# Designing a minibinder against a bacterial DUF6285 protein

The target is a bacterial protein containing a DUF6285 domain, and the sequence used here may cover only that domain. Its binding site is mostly helical, with hydrophobic side chains lying among charged ones, many of them arginine and lysine.

Target sequence: MPDRPDALELLEAVRGFLETEVAKGATDPRLRFRALVAANALSIAGRELVLDETSPSAEARILRELLREAPSGAPPAEEALALSWELCRRIRAGTSPSETAGAVRRIVEGKLAAASPRYLQKKR

Starting binder, 80 residues: MSEIEKLIAEIAELPEDKALQVFADLAEKYGDTALRLYYLVQIEKDEDIDEDDLDIIANIATLEETIDPEDLRRIVEKYR

The two are predicted to dock like this:
Amino acid sequence: MPDRPDALELLEAVRGFLETEVAKGATDPRLRFRALVAANALSIAGRELVLDETSPSAEARILRELLREAPSGAPPAEEALALSWELCRRIRAGTSPSETAGAVRRIVEGKLAAASPRYLQKKR
Amino acid sequence: MSEIEKLIAEIAELPEDKALQVFADLAEKYGDTALRLYYLVQIEKDEDIDEDDLDIIANIATLEETIDPEDLRRIVEKYR
Repeated sequence: MPDRPDALELLEAVRGFLETEVAKGATDPRLRFRALVAANALSIAGRELVLDETSPSAEARILRELLREAPSGAPPAEEALALSWELCRRIRAGTSPSETAGAVRRIVEGKLAAASPRYLQKKR
Repeated sequence: MSEIEKLIAEIAELPEDKALQVFADLAEKYGDTALRLYYLVQIEKDEDIDEDDLDIIANIATLEETIDPEDLRRIVEKYR
């Protein structure tokens, strides 16, 4: 039982302040708009924190399949990072698998759930 | 229209292999921020970016605060 708010709770508190006090109270339309944009960035960050609990395992799986690597035994975030660097090296060298664009798109679509969920809804 | 927005549109016009090379070069310096740029490129390819969507606006603003547009322009010109 934590005695202090976690990062997600802090992001939600600052987002609420930006929306309900800064943006709603602003008489300058430019300030109001910038406050709403900032609040949306915090919403994205909050969704990314939640996604980061599960996304590294999914990304590592996609990348292992793409690069034909066995599980490394490292934590999923470390494994996904290492595989991503290897993929980038192969892309720059022109030696990446033909399935690379599709694999990258699958990873990106997982991230879009946090970054722009409305885009995913429109697409389907 | 910011320089980052122009560059997203330019990357969306590149052949897929060239766009991947831009992404790989950018990721070397910018890490996961490069992935955020790449998903905006994918949105641009699939349909025009909705300039009124606050999530899209916020993602672009984040890139403007983290990526040097001269670095991105140099990388895009390398693979054009």

Every structure and binding outcome here comes from computation, with no experimental measurement behind it.

At the start, binder helix 2 lies against target Cys88, Ile91, Arg92 and Val104. Helix 3 follows the target from Val104 to Tyr119, and helix 4 covers the stretch from Phe33 to Arg47. Each variant is made from the working design, meaning the best so far, and compared with it.

## The central helix and its neighbours

What's the verdict on L20F with Q42K?

Prediction: Unfavourable, with much weaker binding. Binder Leu20 rests against target Ala101 and Val104, while binder Gln42 hydrogen-bonds to target Arg105. The variant docks differently, with Phe20 over by target Pro29, Arg30 and Phe33, and Lys42 without a stable partner. The ring may fit the leucine's space poorly, or the lysine may be repelled by Arg105. The starting binder remains the working design.

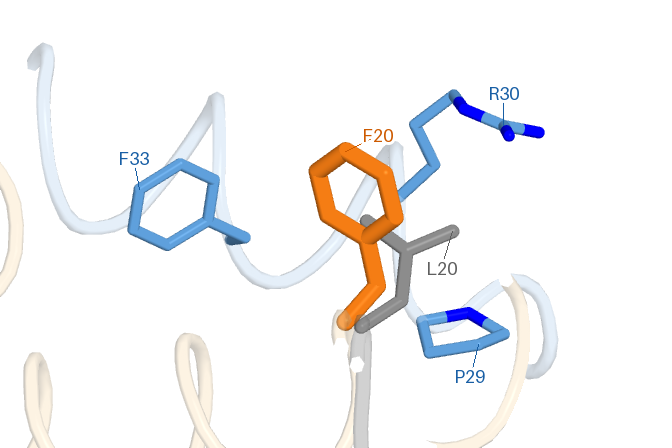
L20F beside target Pro29, Arg30 and Phe33, with the old binder laid onto the new pose, the old side chain gray, the new one orange and target residues blue. The close-ups each come from a single predicted structure, whose polar contacts are dashed; the text goes by what most predictions agree on, which may be fewer bonds.

Is Y39M with D55L harmful or helpful?

Prediction: Very harmful, apparently. Binder Tyr39 spreads across target Val108, Lys111, Leu112 and Ala115. Binder Asp55 hydrogen-bonds to target Asn40 and forms a salt bridge with Arg47. Methionine lacks the broad ring and leucine can make neither polar bond, so either change could explain why no reliable complex emerges. Neither is kept.

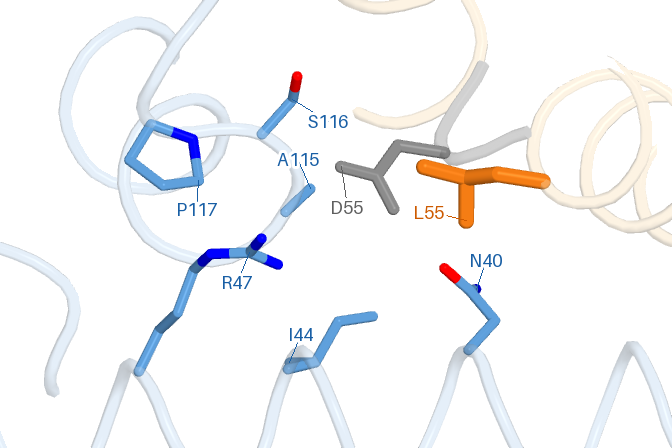
D55L with target Asn40, Ile44, Arg47 and Ala115 to Pro117.

Is I60F with E77R neutral as far as binding goes?

Prediction: No, it's strongly detrimental. Neither Ile60 in binder helix 4 nor Glu77 in helix 5 has a lasting contact with the target, yet the variant cannot be placed with confidence. The contacts do not explain this, though added bulk or reversed charge might disturb the binder's own fold. The pair is dropped.

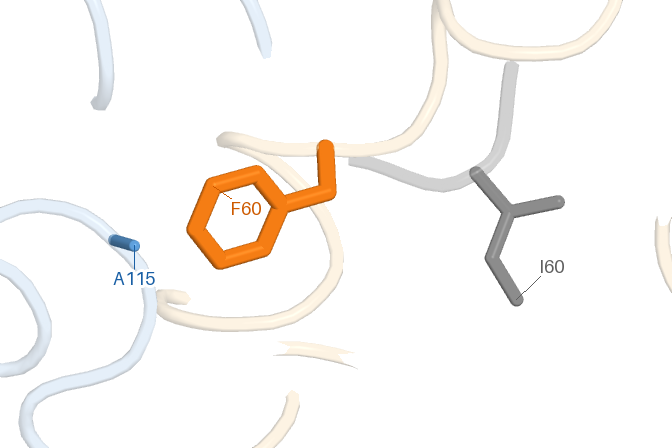
I60F near target Ala115, with the variant laid onto the earlier design's pose.

Is binding lower or higher after I43N?

Prediction: Much lower. Ile43, in binder helix 3, nestles against target Leu112 and Tyr119, whereas Asn43 only grazes Tyr119. Binder Leu20 also loses target Val104. New contacts, including hydrogen bonds to target Ser116 and Lys122, do not compensate. Since this is a lone change, it suggests that the patch needs a hydrophobic partner. Ile43 stays.

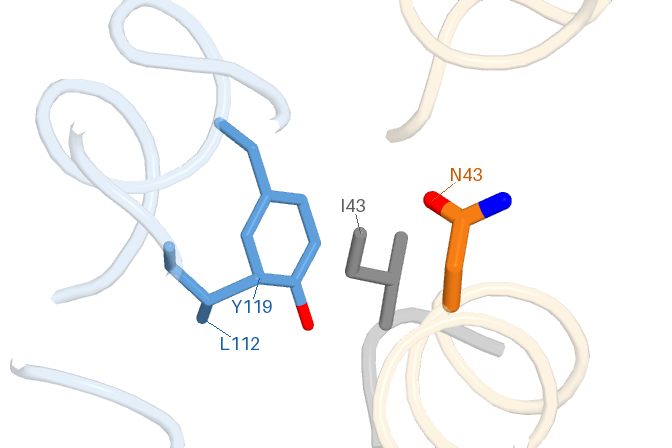
I43N with target Leu112 and Tyr119.

What's the verdict on Q42I?

Prediction: Favourable, as binding improves. Binder Gln42 gives up its hydrogen bond to target Arg105, and Ile42 instead fits against Arg105 and Val108. Binder Asp53 also comes into contact with target Arg118. Arginine has a hydrocarbon stem beneath its charged tip, and covering that stem along with a valine is plausibly worth more than an exposed hydrogen bond. This variant becomes the working design.

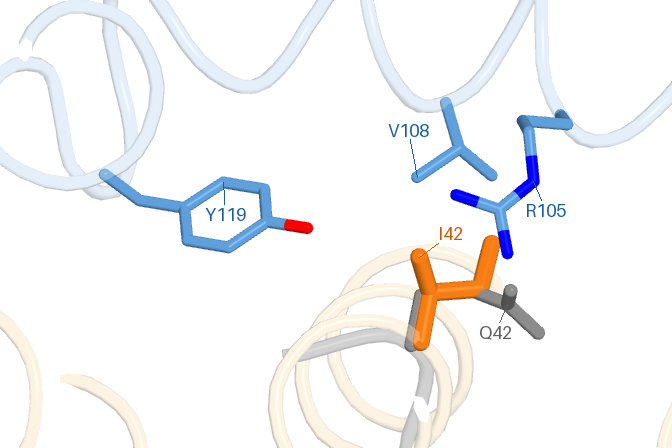
Q42I with target Arg105, Val108 and Tyr119.

## The flanking helices, 2 and 4

Is A24Q with I56L harmful or helpful?

Prediction: Very harmful, it seems. Binder Ala24 sits close against target Cys88, Ile91 and Arg92, while binder Ile56 only brushes target Ser116. The variant has no dependable docking position. Glutamine may be too long for the alanine's space, though a contribution from Leu56 cannot be excluded. Both are discarded.

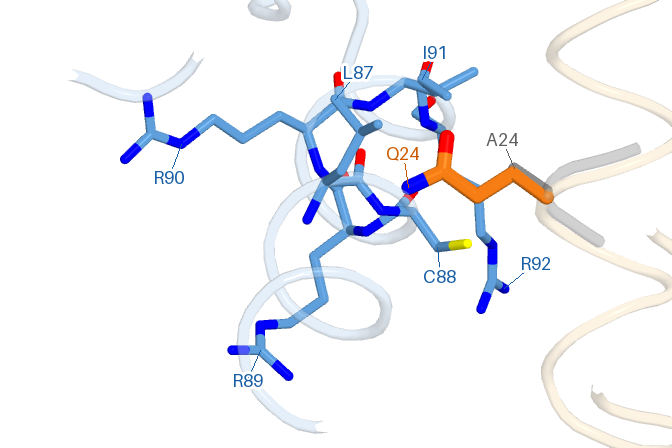
A24Q beside target Leu87 to Arg92, with the variant laid onto the earlier design's pose.

Is L54F with A58I a neutral change for binding?

Prediction: No, it's highly detrimental. In binder helix 4, Leu54 touches target Asn40, and Ala58 touches Asn40 and Ala41. Phe54 extends its reach to target Phe33, Leu36 and Val37, and Ile58 adds Val37 and Ile44. However, binder Ile57 loses target Val37, and binder Asp53 loses target Arg118. The larger side chains may wedge the helix out of position, so touching more of the target need not help. The working design stands.

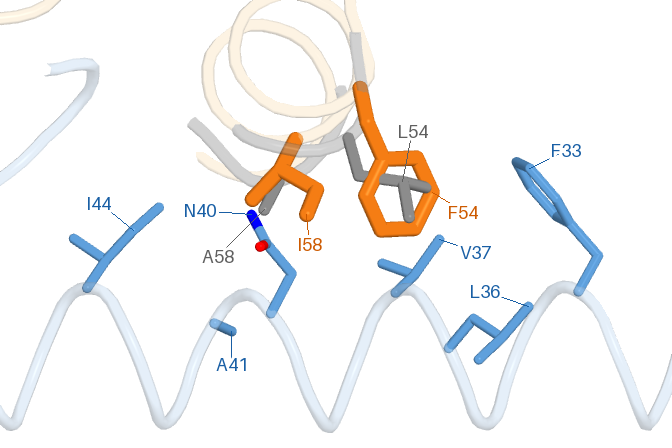
L54F and A58I with target Phe33, Leu36, Val37, Asn40, Ala41 and Ile44.

Is binding lower or higher after L54W?

Prediction: Far lower. Binder Trp54 meets target Phe33 in place of Asn40. The same neighbouring contacts with target Val37 and Arg118 disappear, although binder Asp50 gains a salt bridge to target Lys122. A large ring at 54 is damaging on its own here, which supports crowding as a reading of the previous variant. Leu54 is retained.

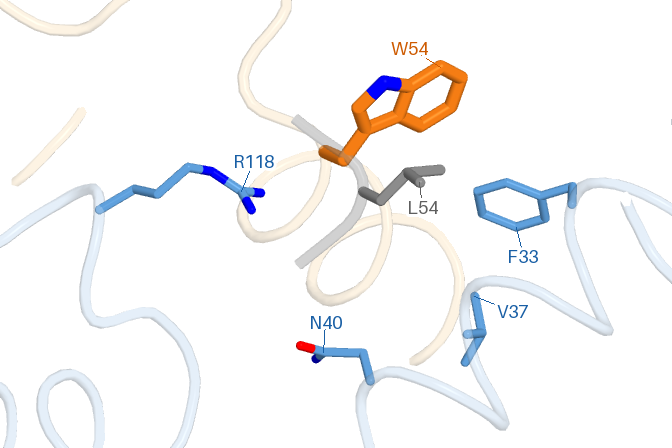
L54W with target Phe33, Val37, Asn40 and Arg118.

What's the verdict on A27L with D55E?

Prediction: Neutral, with binding about the same. Binder Ala27 skims target Trp85 and Cys88, and Leu27 settles against Cys88. Binder Glu55 preserves the aspartate's salt bridge to target Arg47 and adds a hydrogen bond to Ser116. Elsewhere, binder Phe23 gains target Val104, but binder Asp53 slips off target Arg118 and binder Leu54 trades target Asn40 for Phe33. Gains and losses appear to balance, and the pair is not adopted.

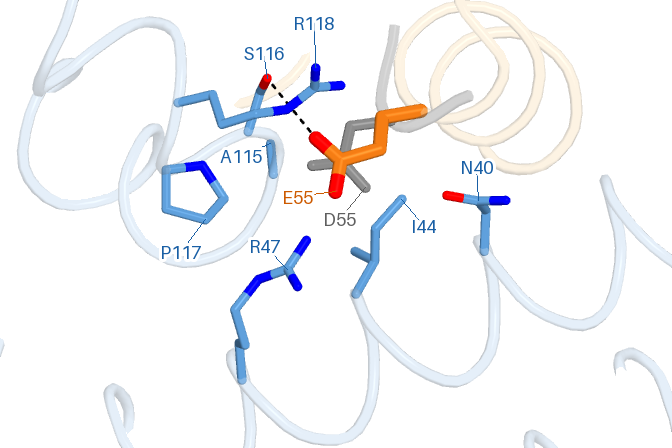
D55E with target Asn40, Ile44, Arg47 and Ala115 to Arg118.

Is D25M with D55E harmful or helpful?

Prediction: Harmful, apparently. Met25, in binder helix 2, still touches target Arg92 but cannot form the salt bridge that Asp25 makes. Binder Glu55 now pairs with target Arg118 as well as Arg47, while binder Asp53 and Leu54 shift as before. Because D55E also appears in the neutral variant, the lost charge at 25 is the likelier cause, although neither change is tested alone. Both aspartates stay.

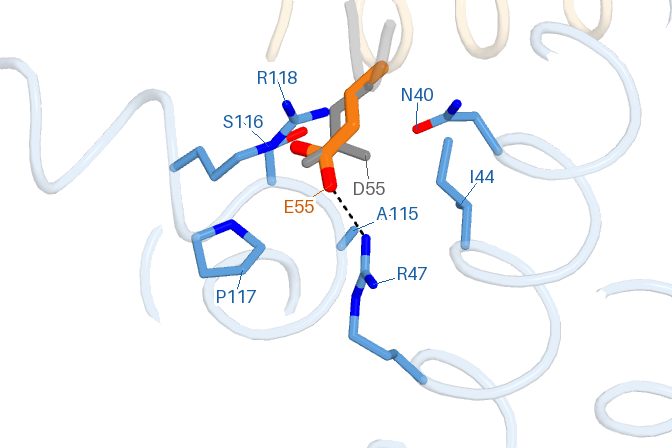
D55E among target Asn40, Ile44, Arg47, Ser116 and Arg118.

## Around target Arg105, Val37 and Arg92

Is I42F with D53Q neutral for binding?

Prediction: No, it's markedly detrimental. Binder Phe42 keeps target Arg105 but loses the isoleucine's contact with Val108. In a binder loop, Gln53 loses the salt bridge between Asp53 and target Arg118. Binder Leu35, Asp46 and Glu47 also let go of target Lys111, Lys123 and Tyr119, respectively. A poorly fitting ring, the missing charge or both may loosen this stretch. The pair is set aside.

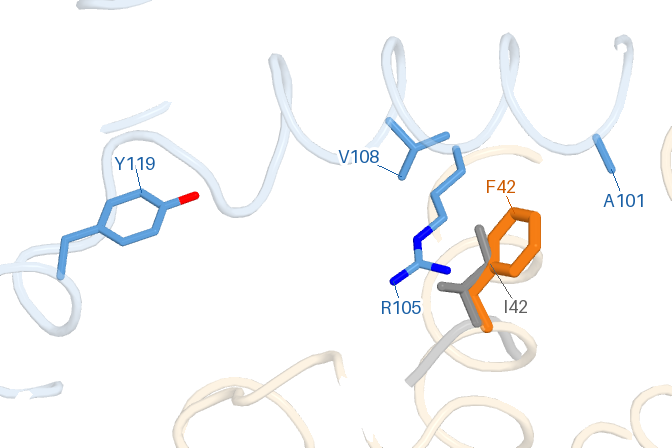
I42F with target Ala101, Arg105, Val108 and Tyr119.

Is binding lower or higher after A61P?

Prediction: Much lower. Binder Ala61 makes only glancing contact with target Val37, yet with proline there the complex has no trustworthy arrangement. Proline lacks the backbone hydrogen that a helix uses for hydrogen bonding, so it probably distorts helix 4 and displaces the residues that do engage the target. Ala61 remains.

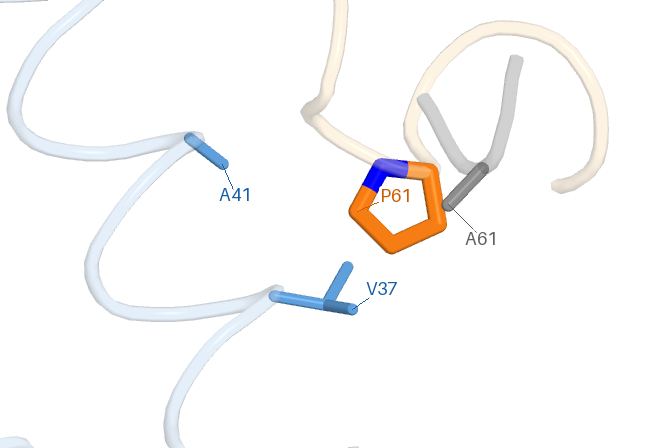
A61P near target Val37 and Ala41, with the variant laid onto the earlier design's pose.

What's the verdict on Q21F with D25Y?

Prediction: Unfavourable, with far weaker binding. Binder Gln21 lightly touches target Ile91 and Arg92, and binder Asp25 forms a salt bridge with Arg92. With rings at both positions, the binder's placement becomes uncertain. Crowding may contribute, and this variant shares the loss of the acid at 25 with the one carrying D25M. Neither change goes forward.

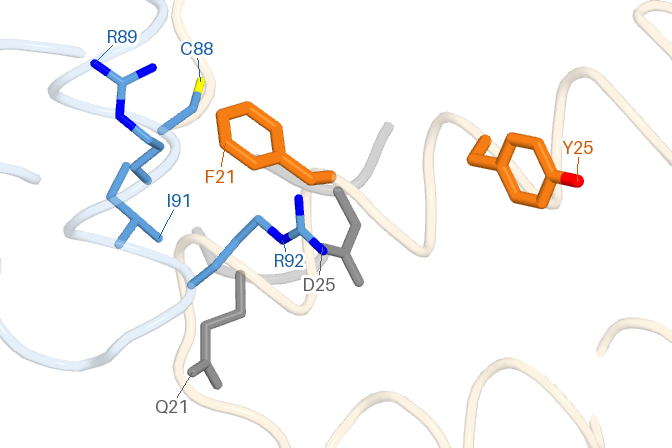
Q21F and D25Y beside target Cys88, Arg89, Ile91 and Arg92, with the variant laid onto the earlier design's pose.

Is A24Y with L54Q harmful or helpful?

Prediction: Very harmful, apparently. Tyrosine replaces binder Ala24 in its close fit against target Cys88, Ile91 and Arg92, and glutamine replaces the nonpolar binder Leu54 beside target Asn40. No convincing complex results. Both larger residues tried at 24 fare badly, which suggests limited room, but each comes with a second change. The working design is unchanged.

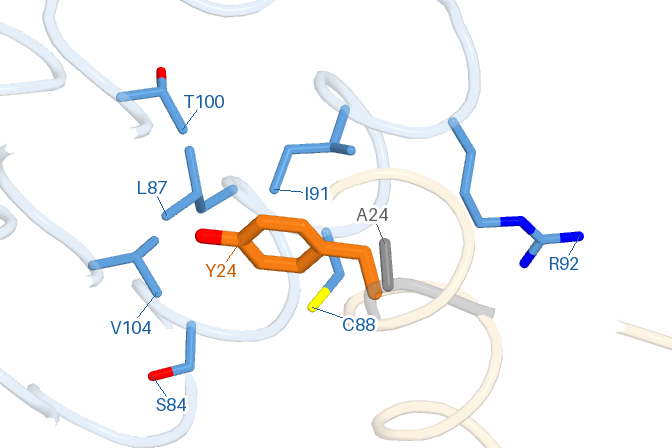
A24Y near target Cys88, Ile91, Arg92 and Val104, with the variant laid onto the earlier design's pose.

Is I42M with D46E neutral as far as binding goes?

Prediction: Yes, essentially neutral. Binder Met42 covers target Arg105 and Val108, as isoleucine does, and also reaches Glu109. Binder Glu46 maintains the salt bridges to target Arg105 and Lys123, but loses the aspartate's hydrogen bond and close contact with Tyr119. Preserving an aliphatic side chain at 42 and an acid at 46 may be what makes the pair tolerable. Ile42 and Asp46 stay.

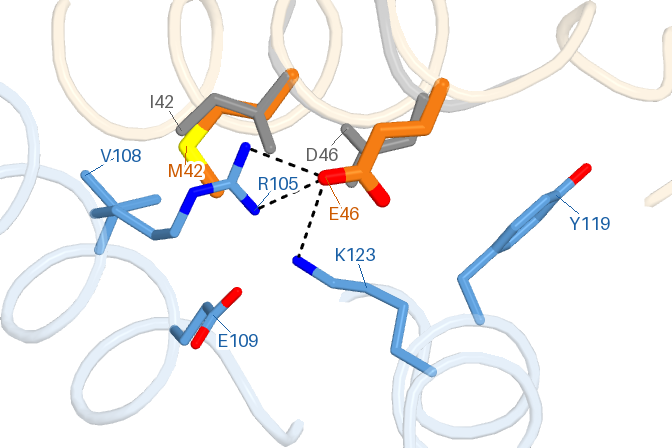
I42M and D46E with target Arg105, Val108, Glu109, Tyr119 and Lys123.

## The edges of the interface

Is binding lower or higher after D32M with E47Q?

Prediction: Higher. Asp32, in binder helix 3, has no regular partner, whereas Met32 reaches target Ser84 and Trp85. In the binder loop after that helix, Glu47 leans on target Tyr119. Gln47 instead hydrogen-bonds to the Tyr119 backbone and touches target Lys122 and Arg124. Binder Glu16 gains contact with target Arg105, while binder Asp46 loses its salt bridge to target Lys123. The new hydrophobic contact, the hydrogen bond or both could account for the gain. The two changes enter the working design.

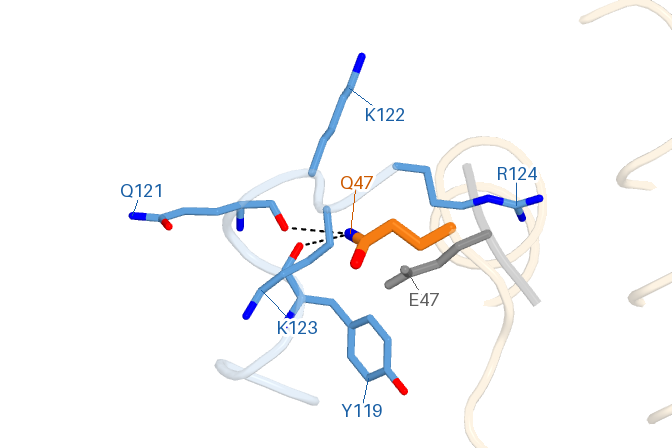
E47Q with target Tyr119 and Gln121 to Arg124.

What's the verdict on I57Q with L63V?

Prediction: Favourable, with stronger binding. In binder helix 4, Ile57 touches target Phe33 and Val37, while Gln57 keeps only Val37. Neither leucine nor valine at binder position 63 engages the target consistently. Binder Asp46 regains its hydrogen bond to target Tyr119, and binder Gln47 now rests against that residue instead of bonding to its backbone. Binder Glu16 loses target Arg105. These contacts offer no clear explanation, and neither change can be credited alone. Both are carried forward.

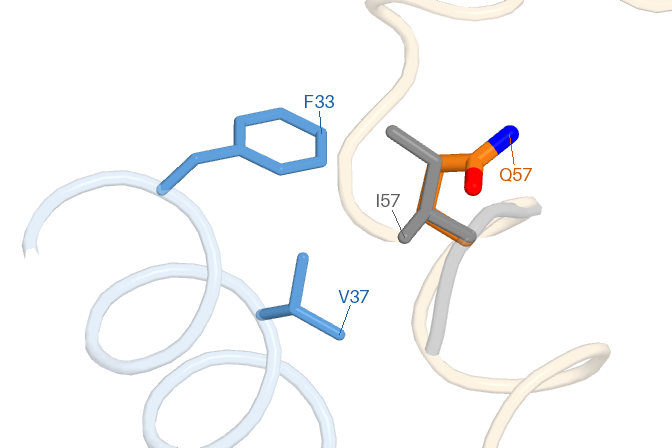
I57Q with target Phe33 and Val37.

## What this target wants from a binder

The best design carries D32M, Q42I, E47Q, I57Q and L63V. Its modelled interface is confident, and it is predicted to bind far better than the starting binder.

Final sequence: MSEIEKLIAEIAELPEDKALQVFADLAEKYGMTALRLYYLVIIEKDQDIDEDDLDIQANIATVEETIDPEDLRRIVEKYR

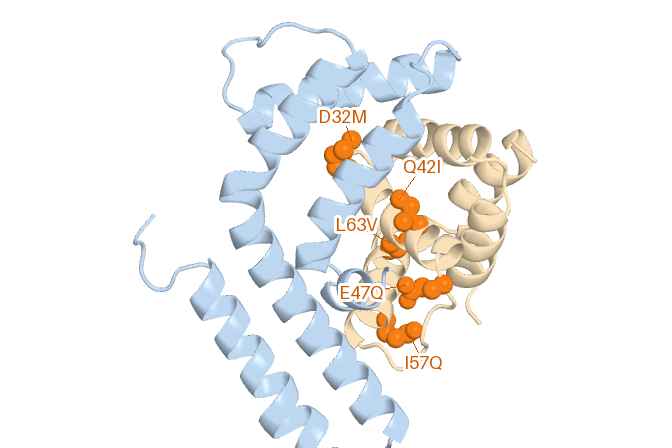
The whole final complex, with the target pale blue, the binder pale orange and side chains that differ from the start as orange spheres.

The predictions favor a hydrophobic face on binder helix 3, with Tyr39, Ile42 and Ile43 covering target Val108, Leu112 and their neighbours. The evidence is clearest at 42 and 43, where lone changes show isoleucine outperforming a polar amide. Methionine at 42 appears tolerable.

On the flanks, they favor modest side chains: binder Leu20 and Ala24 against the target surface around Ile91, and binder Leu54 and Ala58 around target Asn40. Acids suit the target's arginines, with binder Asp25 and Glu28 facing Arg92, Asp46 facing Arg105, Asp53 facing Arg118 and Asp55 facing Arg47. Most of this support comes from modelled contacts and paired changes. Likewise, Met32 with Gln47, and Gln57 with Val63, are favored only as pairs, and Met32's contacts are not evident in the final complex.

The clearest things to avoid, according to the predictions, are asparagine at binder position 43, a large ring at 54 and proline at 61 in helix 4. With less certainty, they also argue against enlarging Ala24, putting lysine or phenylalanine at 42, and removing the acids at 25, 53 or 55.